# Designing a nanobody against YcgZ

The target is the two-component-system connector protein YcgZ from an unclassified Erwinia.

Target sequence: MRQSGHESENAENHSHFISSPSLPSQQETMGKIVVEILRSGEPLNRKSLCARLLGHLEAASSQEQERHYHQLIELLFGRT

Starting nanobody, numbered sequentially along the chain: QVQLVESGGGLVQAGGSLTLSCVASGRTENIYAMGWFRQAPGKEREFVAAITLSSGSTNYADSVKGRFTISRDDAKNTVYLQMNSLKPEETAVYYCAALVVYTRGRRIDVYDYWGQGTQVTVSS

Predicted structure:
């Protein structure tokens, strides 16, 4: 993931240690989603991408994760 | 169906500022995001900025980061593009766009709606 200033997470275990890996890049997440769709046998298109991204957004546990998925959905903008 | 009306375009000197507005009407409940695209003569239309209406999350093209700001009103029916430090190469028709997502159970339909565009001219 490229540096953006939005990737850090704080851990509550004694110190301000960040215990989880940073969010994946937009390319990494989109690549994983494309593979999920292709393996499922669903057609790859804006609808199937949006459905998967919305599912991940629903499961998101932090504001950083929510922003990540919102920004990926915005990439579908203007694509026919 | 969604209708988009842009305003605020015009002539401005390089280094100047301009605010574009876009008002959405119709079935605005299903708008996921609104944003701005631009098309200069002889070039493909390019993304400028977008805002997700539910969360306020924003995204910008690299070429405008730090100079342009997208925002929305409290009713989420109007978005603004504040353009500062304008450059002559930013002369283009600016289009408002809406990304509309319909969810019916597990079915999802995705549509784009476009305004008619507003001319921005940056003179040197």
């Amino acid at each position: 993931m490229r540096q953006s200033g939005h990737e850090s997470e704080n851990a509550e275990n004694h110190s301000h240690f960040i215990s989880s890996p940073s969010l994946p890049s937009q390319q990494e997440t989109m690549g994983k989603i494309v593979v999920e769709i292709l393996r499922s046998g669903e057609p790859l298109n804006r609808k199937s991408l949006c459905a998967r991204l919305l599912g991940h957004l629903e499961a998101a546990s932090s504001q950083e994760q929510e922003r990540h998925y919102h920004q990926l959905i915005e990439l579908l903008f203007g694509r026919t | 169906q969604v209708q988009l009306v842009e305003s605020g375009g015009g002539l401005v000197q390089a280094g100047g500022s301009l605010t574009l507005s876009c008002v959405a009407s119709g079935r605005t409940e299903n708008i996921y995001a609104m944003g701005w695209f631009r098309q200069a003569p002889g070039k493909e239309r390019e993304f400028v900025a977008a805002i997700t209406l539910s969360s306020g999350s924003t995204n910008y093209a690299d070429s405008v980061k730090g100079r342009f700001t997208i925002s929305r009103d409290d009713a989420k029916n109007t978005v603004y593009l504040q353009m500062n430090s304008l450059k002559p190469e930013e002369t283009a028709v600016y289009y408002c766009a809406a990304l509309v997502v319909y969810t019916r159970g597990r079915r999802i339909d995705v549509y784009d709606y476009w305004g008619q565009g507003t001319q921005v001219t940056v003179s040197s």

Every structure and binding outcome here comes from computation, not experiment.

## The CDR2 and CDR3 loops

What is the expected outcome of A50I, T52H, I108L and V110Q? Binder Ala50 touches target Phe77, Thr52 hydrogen-bonds to target Glu74, and Ile108 and Val110 rest on target Cys50.

Binding is probably greatly diminished, and no reliable complex emerges. Larger side chains may crowd these close contacts.

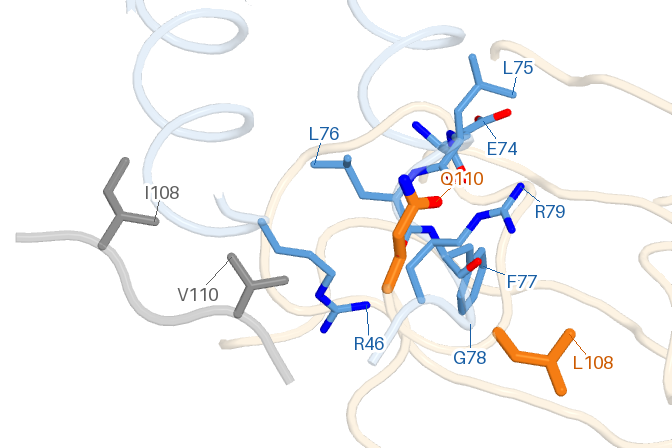
V110Q and I108L on the earlier pose near target Arg46 and Phe77, with old side chains gray, new ones orange and target residues blue. Each close-up shows one of several predicted models, with close polar atoms joined by dashes; the text follows the consensus of the predictions, so the two can differ.

Do S54T, N59E, L99R and I108V sacrifice predicted binding strength? Binder Ser54 and Asn59 graze the target, Leu99 covers target Ile73 and Phe77, and Ile108 meets target Cys50 and Ala51.

Yes, heavily, leaving no dependable pose. Arginine may put a charge on a hydrophobic patch, while glutamate could repel target Glu74.

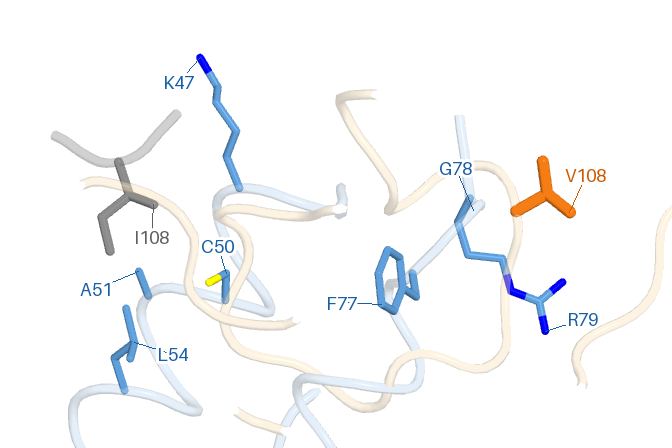
I108V on the earlier pose near target Cys50 and Ala51.

Do T52G, S55D and D112G give better predicted affinity than the starting design has? Binder Thr52 and Ser55 lie against target His70, and Asp112 forms a salt bridge with target Arg46.

No, far poorer, with placement uncertain. The glycines remove side chains that bond to target Glu74 and Arg46, a plausible cost.

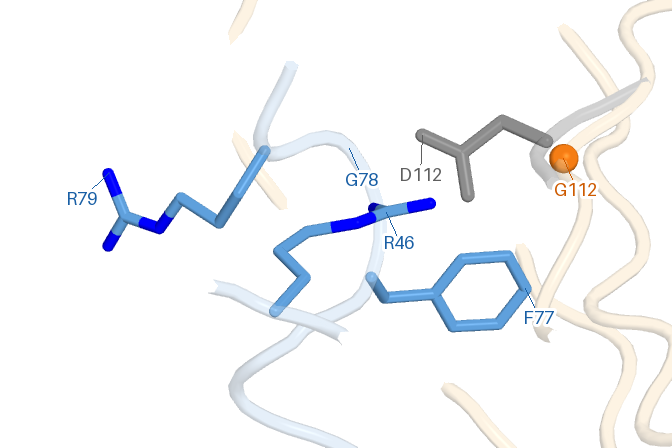
D112G on the earlier pose near target Arg46 and Gly78.

Do A33I, S55I, S57R and I108F reduce predicted affinity? Binder Ala33 and Ser57 only brush the target, Ser55 touches target His70, and Ile108 meets target Cys50 and Ala51.

No, they raise it greatly, and all four are kept. Ile33 now presses on target Glu74 and Phe77, Ile55 retains the His70 contact, and Arg57 forms a salt bridge with Glu74. Phe108 spreads across target Ala51, Leu54, Gly55 and Glu58, where glycine may leave room for a ring. Together these seem to outweigh the loss of binder Asp109's bridge to target Lys47.

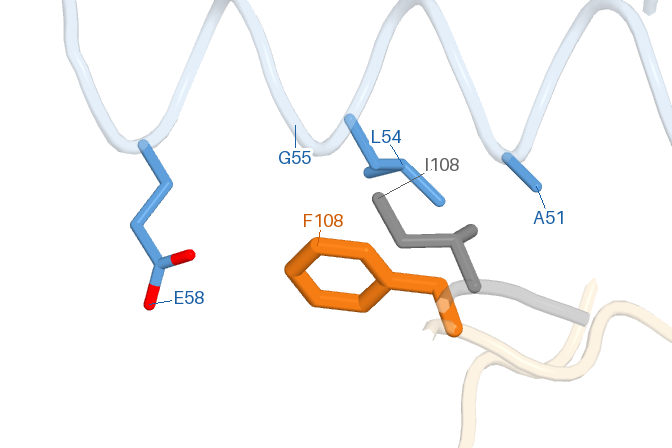
I108F beside target Ala51, Leu54, Gly55 and Glu58, with the old binder overlaid on the new pose.

## Around the target's charged residues

Claim: R57Y, R104V and D112E make a better predicted binder than the best design so far. Agree or disagree? Binder Arg57 pairs with target Glu74 and Asp112 with target Arg46, while Arg104 has no lasting contact.

Disagree; modelled binding is much worse, without a trustworthy pose. Tyrosine cannot form the salt bridge to Glu74, which may contribute.

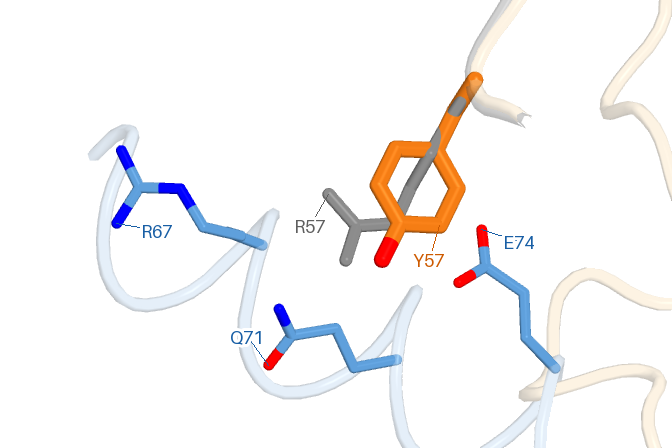
R57Y on the earlier pose near target Arg67, Gln71 and Glu74.

True or false: N59H, F108N and Y111E change predicted binding very little. Binder Asn59 hydrogen-bonds to target Glu74, Phe108 covers the patch around target Gly55, and Tyr111 skims target Lys47.

False; it deteriorates. Glu111 gains a salt bridge to Lys47, but His59 merely touches Glu74, and Asn108 trades broad packing for a hydrogen bond to target Glu58. The lost aromatic surface probably matters.

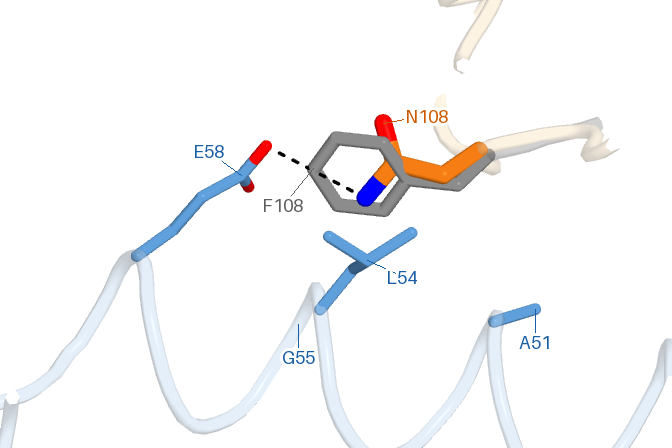
F108N beside target Ala51, Leu54, Gly55 and Glu58.

What outcome is expected from N59D, V101L and F108Y? Binder Asn59 bonds to target Glu74, while Val101 and Phe108 both touch target Leu54.

Binding probably falls sharply, and the complex cannot be modelled reliably. Aspartate may repel Glu74, and the extra bulk may crowd Leu54.

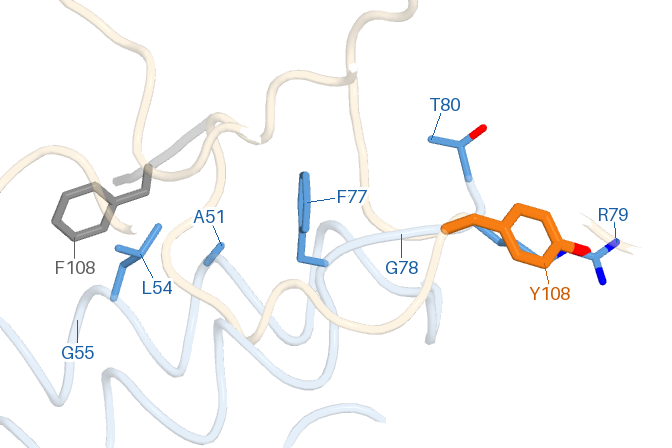
F108Y on the earlier pose near target Ala51, Leu54 and Gly55.

Do T52I, V101A and T103R sacrifice predicted strength? Binder Thr52 hydrogen-bonds to target Glu74, Val101 touches target Leu54, and Thr103 has no consistent partner.

No, it improves, and all three carry forward. Ile52 lies against target His70 and Glu74, and Arg103 forms a salt bridge with target Glu58. These gains apparently offset Ala101's fainter contact and the loss of hydrogen bonds to Glu74 from binder positions 52 and 59.

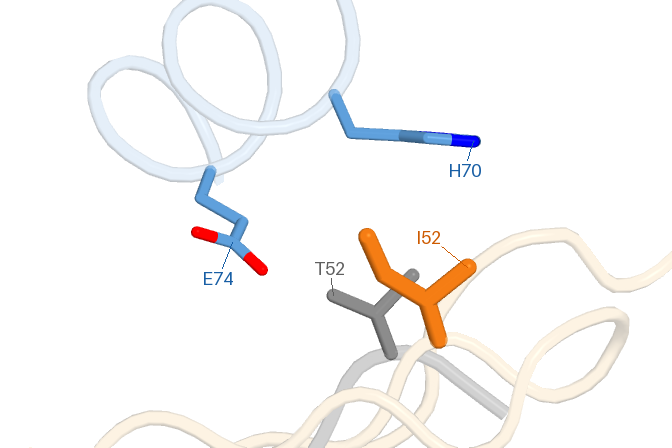
T52I beside target His70 and Glu74.

## The surface around target His70 and Phe77

Do I33L, R57L, A97F and L99W give better predicted affinity than the best design so far? Binder Ile33, Ala97 and Leu99 surround target Phe77, and Arg57 pairs with target Glu74.

No, much poorer. Trp99 reaches further, adding target Cys50, Ile73 and Leu76, and Phe97 still touches Phe77. However, Leu33 and Leu57 both lose Glu74. Extra bulk seemingly cannot replace those contacts, and may strain the fit.

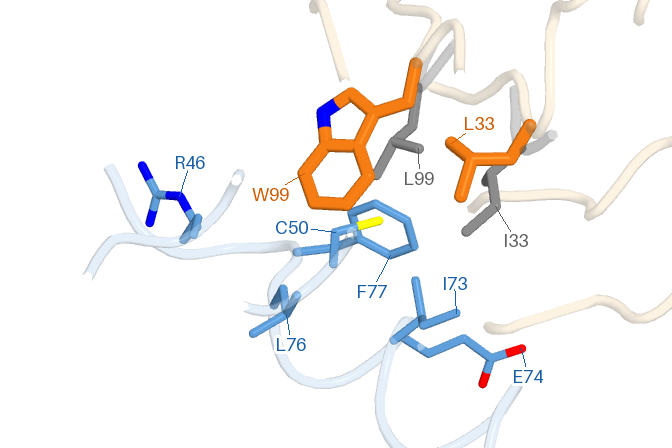
L99W and I33L near target Ile73, Glu74 and Phe77.

Do Y32L, I33F and D112E reduce predicted affinity? Binder Tyr32 hydrogen-bonds to target His70 and touches Leu54, Leu57 and Ile73. Binder Ile33 meets target Glu74 and Phe77, and Asp112 pairs with target Arg46.

Yes, severely, and no convincing pose remains. Leucine lacks tyrosine's ring and hydroxyl, and phenylalanine may be too large at position 33.

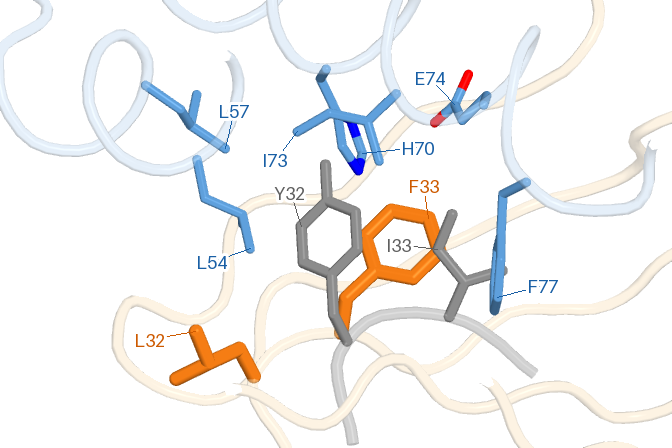
Y32L and I33F near target His70, Ile73 and Phe77.

Claim: A98F, R103Y and D112E improve predicted binding. Agree or disagree? Binder Ala98 grazes target Phe77, Arg103 pairs with target Glu58, and Asp112 with target Arg46.

Disagree; it is predicted to worsen. Phe98 adds little contact, and Glu112 preserves its salt bridge. Tyr103 hardly reaches Glu58, making that lost charge pair the likeliest cause.

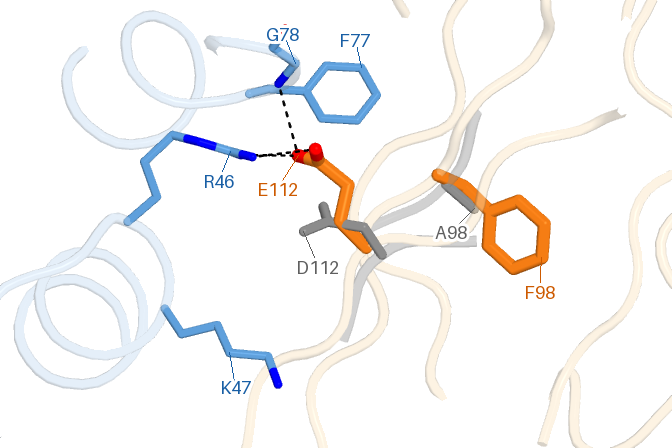
D112E and A98F near target Arg46 and Phe77.

True or false: A50M, I55N and A98V leave predicted binding almost unchanged. Binder Ala50 rests on target Phe77, Ala98 grazes it, and Ile55 touches target His70.

False; it deteriorates greatly. Met50 contacts target His70 and Glu74 instead of Phe77, Asn55 has no stable partner, and Val98 remains marginal. Binder Tyr32 also loses target His70 and Ile73, suggesting that the long methionine may shift the interface.

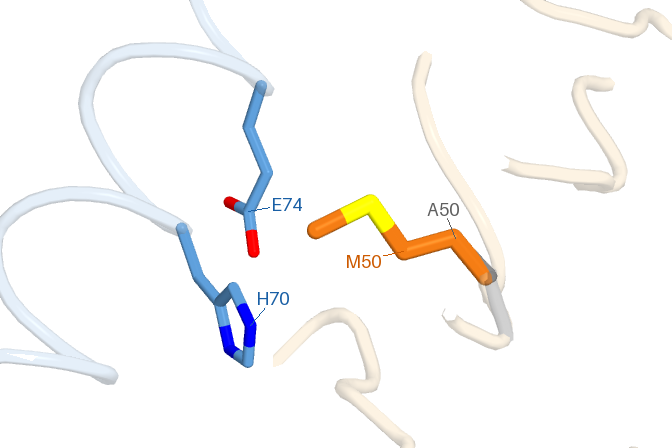
A50M beside target His70 and Glu74, with the old binder overlaid on the new pose.

## CDR1 and the length of CDR3

What is the expected outcome of I33S, Y102T, R104V and F108I? Binder Ile33 meets target Glu74 and Phe77, and Phe108 covers the patch around target Gly55. Binder Tyr102 and Arg104 have no regular contacts.

Binding is probably much weaker, with no well-defined pose. Shrinking positions 33 and 108 likely removes packing at separate sites.

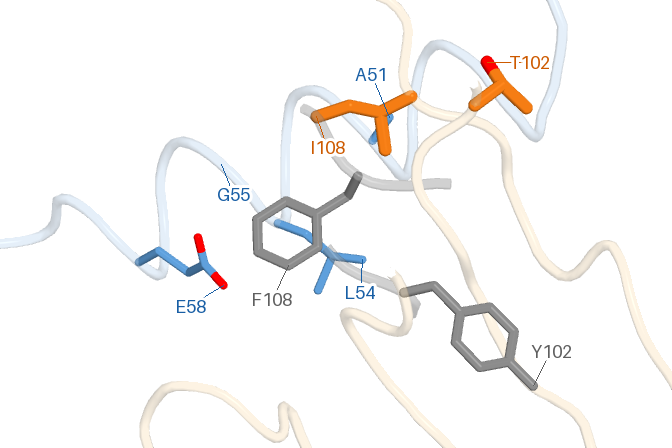
F108I and Y102T near target Ala51, Leu54, Gly55 and Glu58.

Do I33Q, Y102T, F108I and Y111D sacrifice predicted strength? Binder Ile33 and Phe108 make the same contacts as before, while Tyr102 and Tyr111 stay largely clear of the target.

Yes, though less drastically than the previous variant. Gln33 keeps only target Phe77, and Ile108 only target Leu54. Thr102 stays unengaged, and Asp111 just brushes target Lys47. Reduced packing again seems responsible.

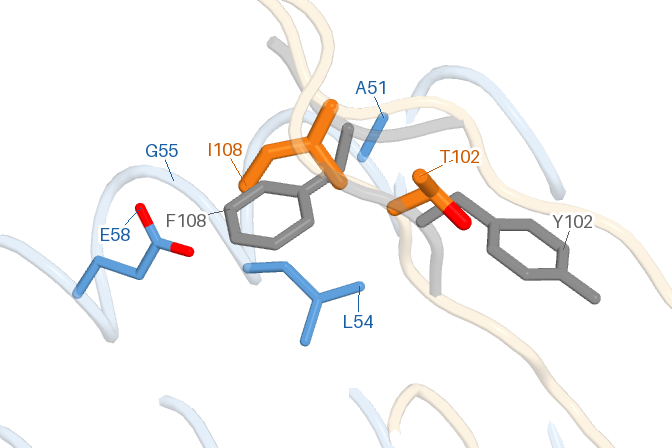
F108I and Y102T beside target Leu54 and its neighbors Ala51, Gly55 and Glu58.

Do Y32N, L99I, R103M and R107K give better predicted affinity than the best design so far? Binder Tyr32 bonds to target His70, and Leu99 touches target Phe77. Binder Arg103 pairs with target Glu58, and Arg107 with target Glu42, though close to the target's positive Arg52.

No, far poorer, and the placement is unreliable. Losing both the tyrosine ring and the charge at position 103 could explain it.

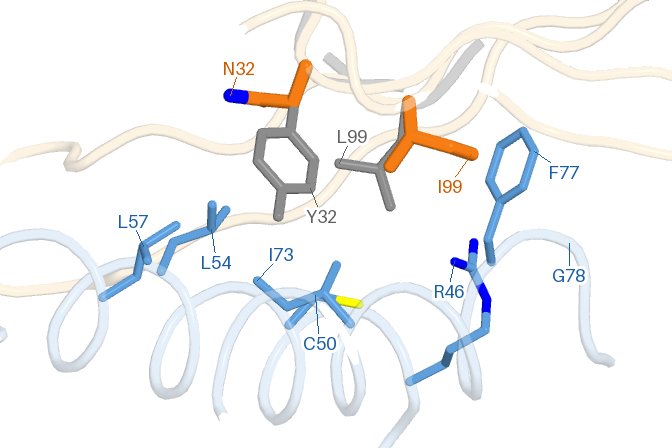
Y32N and L99I on the earlier pose near target Leu54, Ile73 and Phe77.

Do R106G, D109V, Y111D and D112E reduce predicted affinity? Of these binder residues, only Asp112 has a steady partner, target Arg46.

No, they raise it, and all four are kept. Asp111 forms a salt bridge with target Lys47, Glu112 maintains the one with Arg46, and Gly106 and Val109 make no lasting contact. The added bridge probably helps, but Y111D and D112E also occur in weaker variants, so context appears to matter.

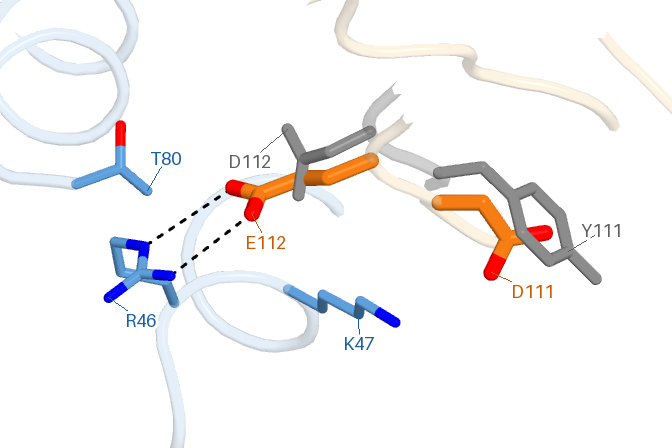
D112E and Y111D near target Arg46, Lys47 and Thr80.

## What the target wants

This variant is the best overall, with a confidently modelled interface and far better predicted binding than the start.

Final sequence: QVQLVESGGGLVQAGGSLTLSCVASGRTENIYIMGWFRQAPGKEREFVAAIILSIGRTNYADSVKGRFTISRDDAKNTVYLQMNSLKPEETAVYYCAALVAYRRGGRFVVDEYWGQGTQVTVSS

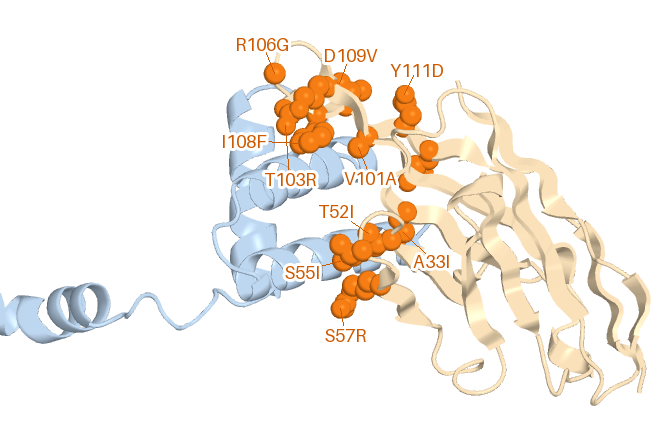
The final complex, with the target pale blue, the binder pale orange and side chains that differ from the start as orange spheres.

Because mutations always come in groups, individual preferences are inferences. The predictions favor enclosing target Phe77 with binder Ile33, Leu99, small Ala50 and Ala97, and framework Phe37 and Phe47. At target His70, they favor Tyr32 for packing and hydrogen bonding, supported by hydrophobic Ile52 and Ile55. The patch around target Gly55 suits the ring of Phe108.

They also favor complementary charges: binder Arg57, Arg103 and Arg107 opposite target Glu74, Glu58 and Glu42, and binder Asp111 and Glu112 opposite target Lys47 and Arg46.

The changes to avoid, on these predictions, are enlarging Ala50, crowding or charging the pocket for target Phe77, putting an acid at binder position 59 beside target Glu74, replacing Tyr32, Ile33 or Phe108, and removing the positive charge at binder position 57 or 103.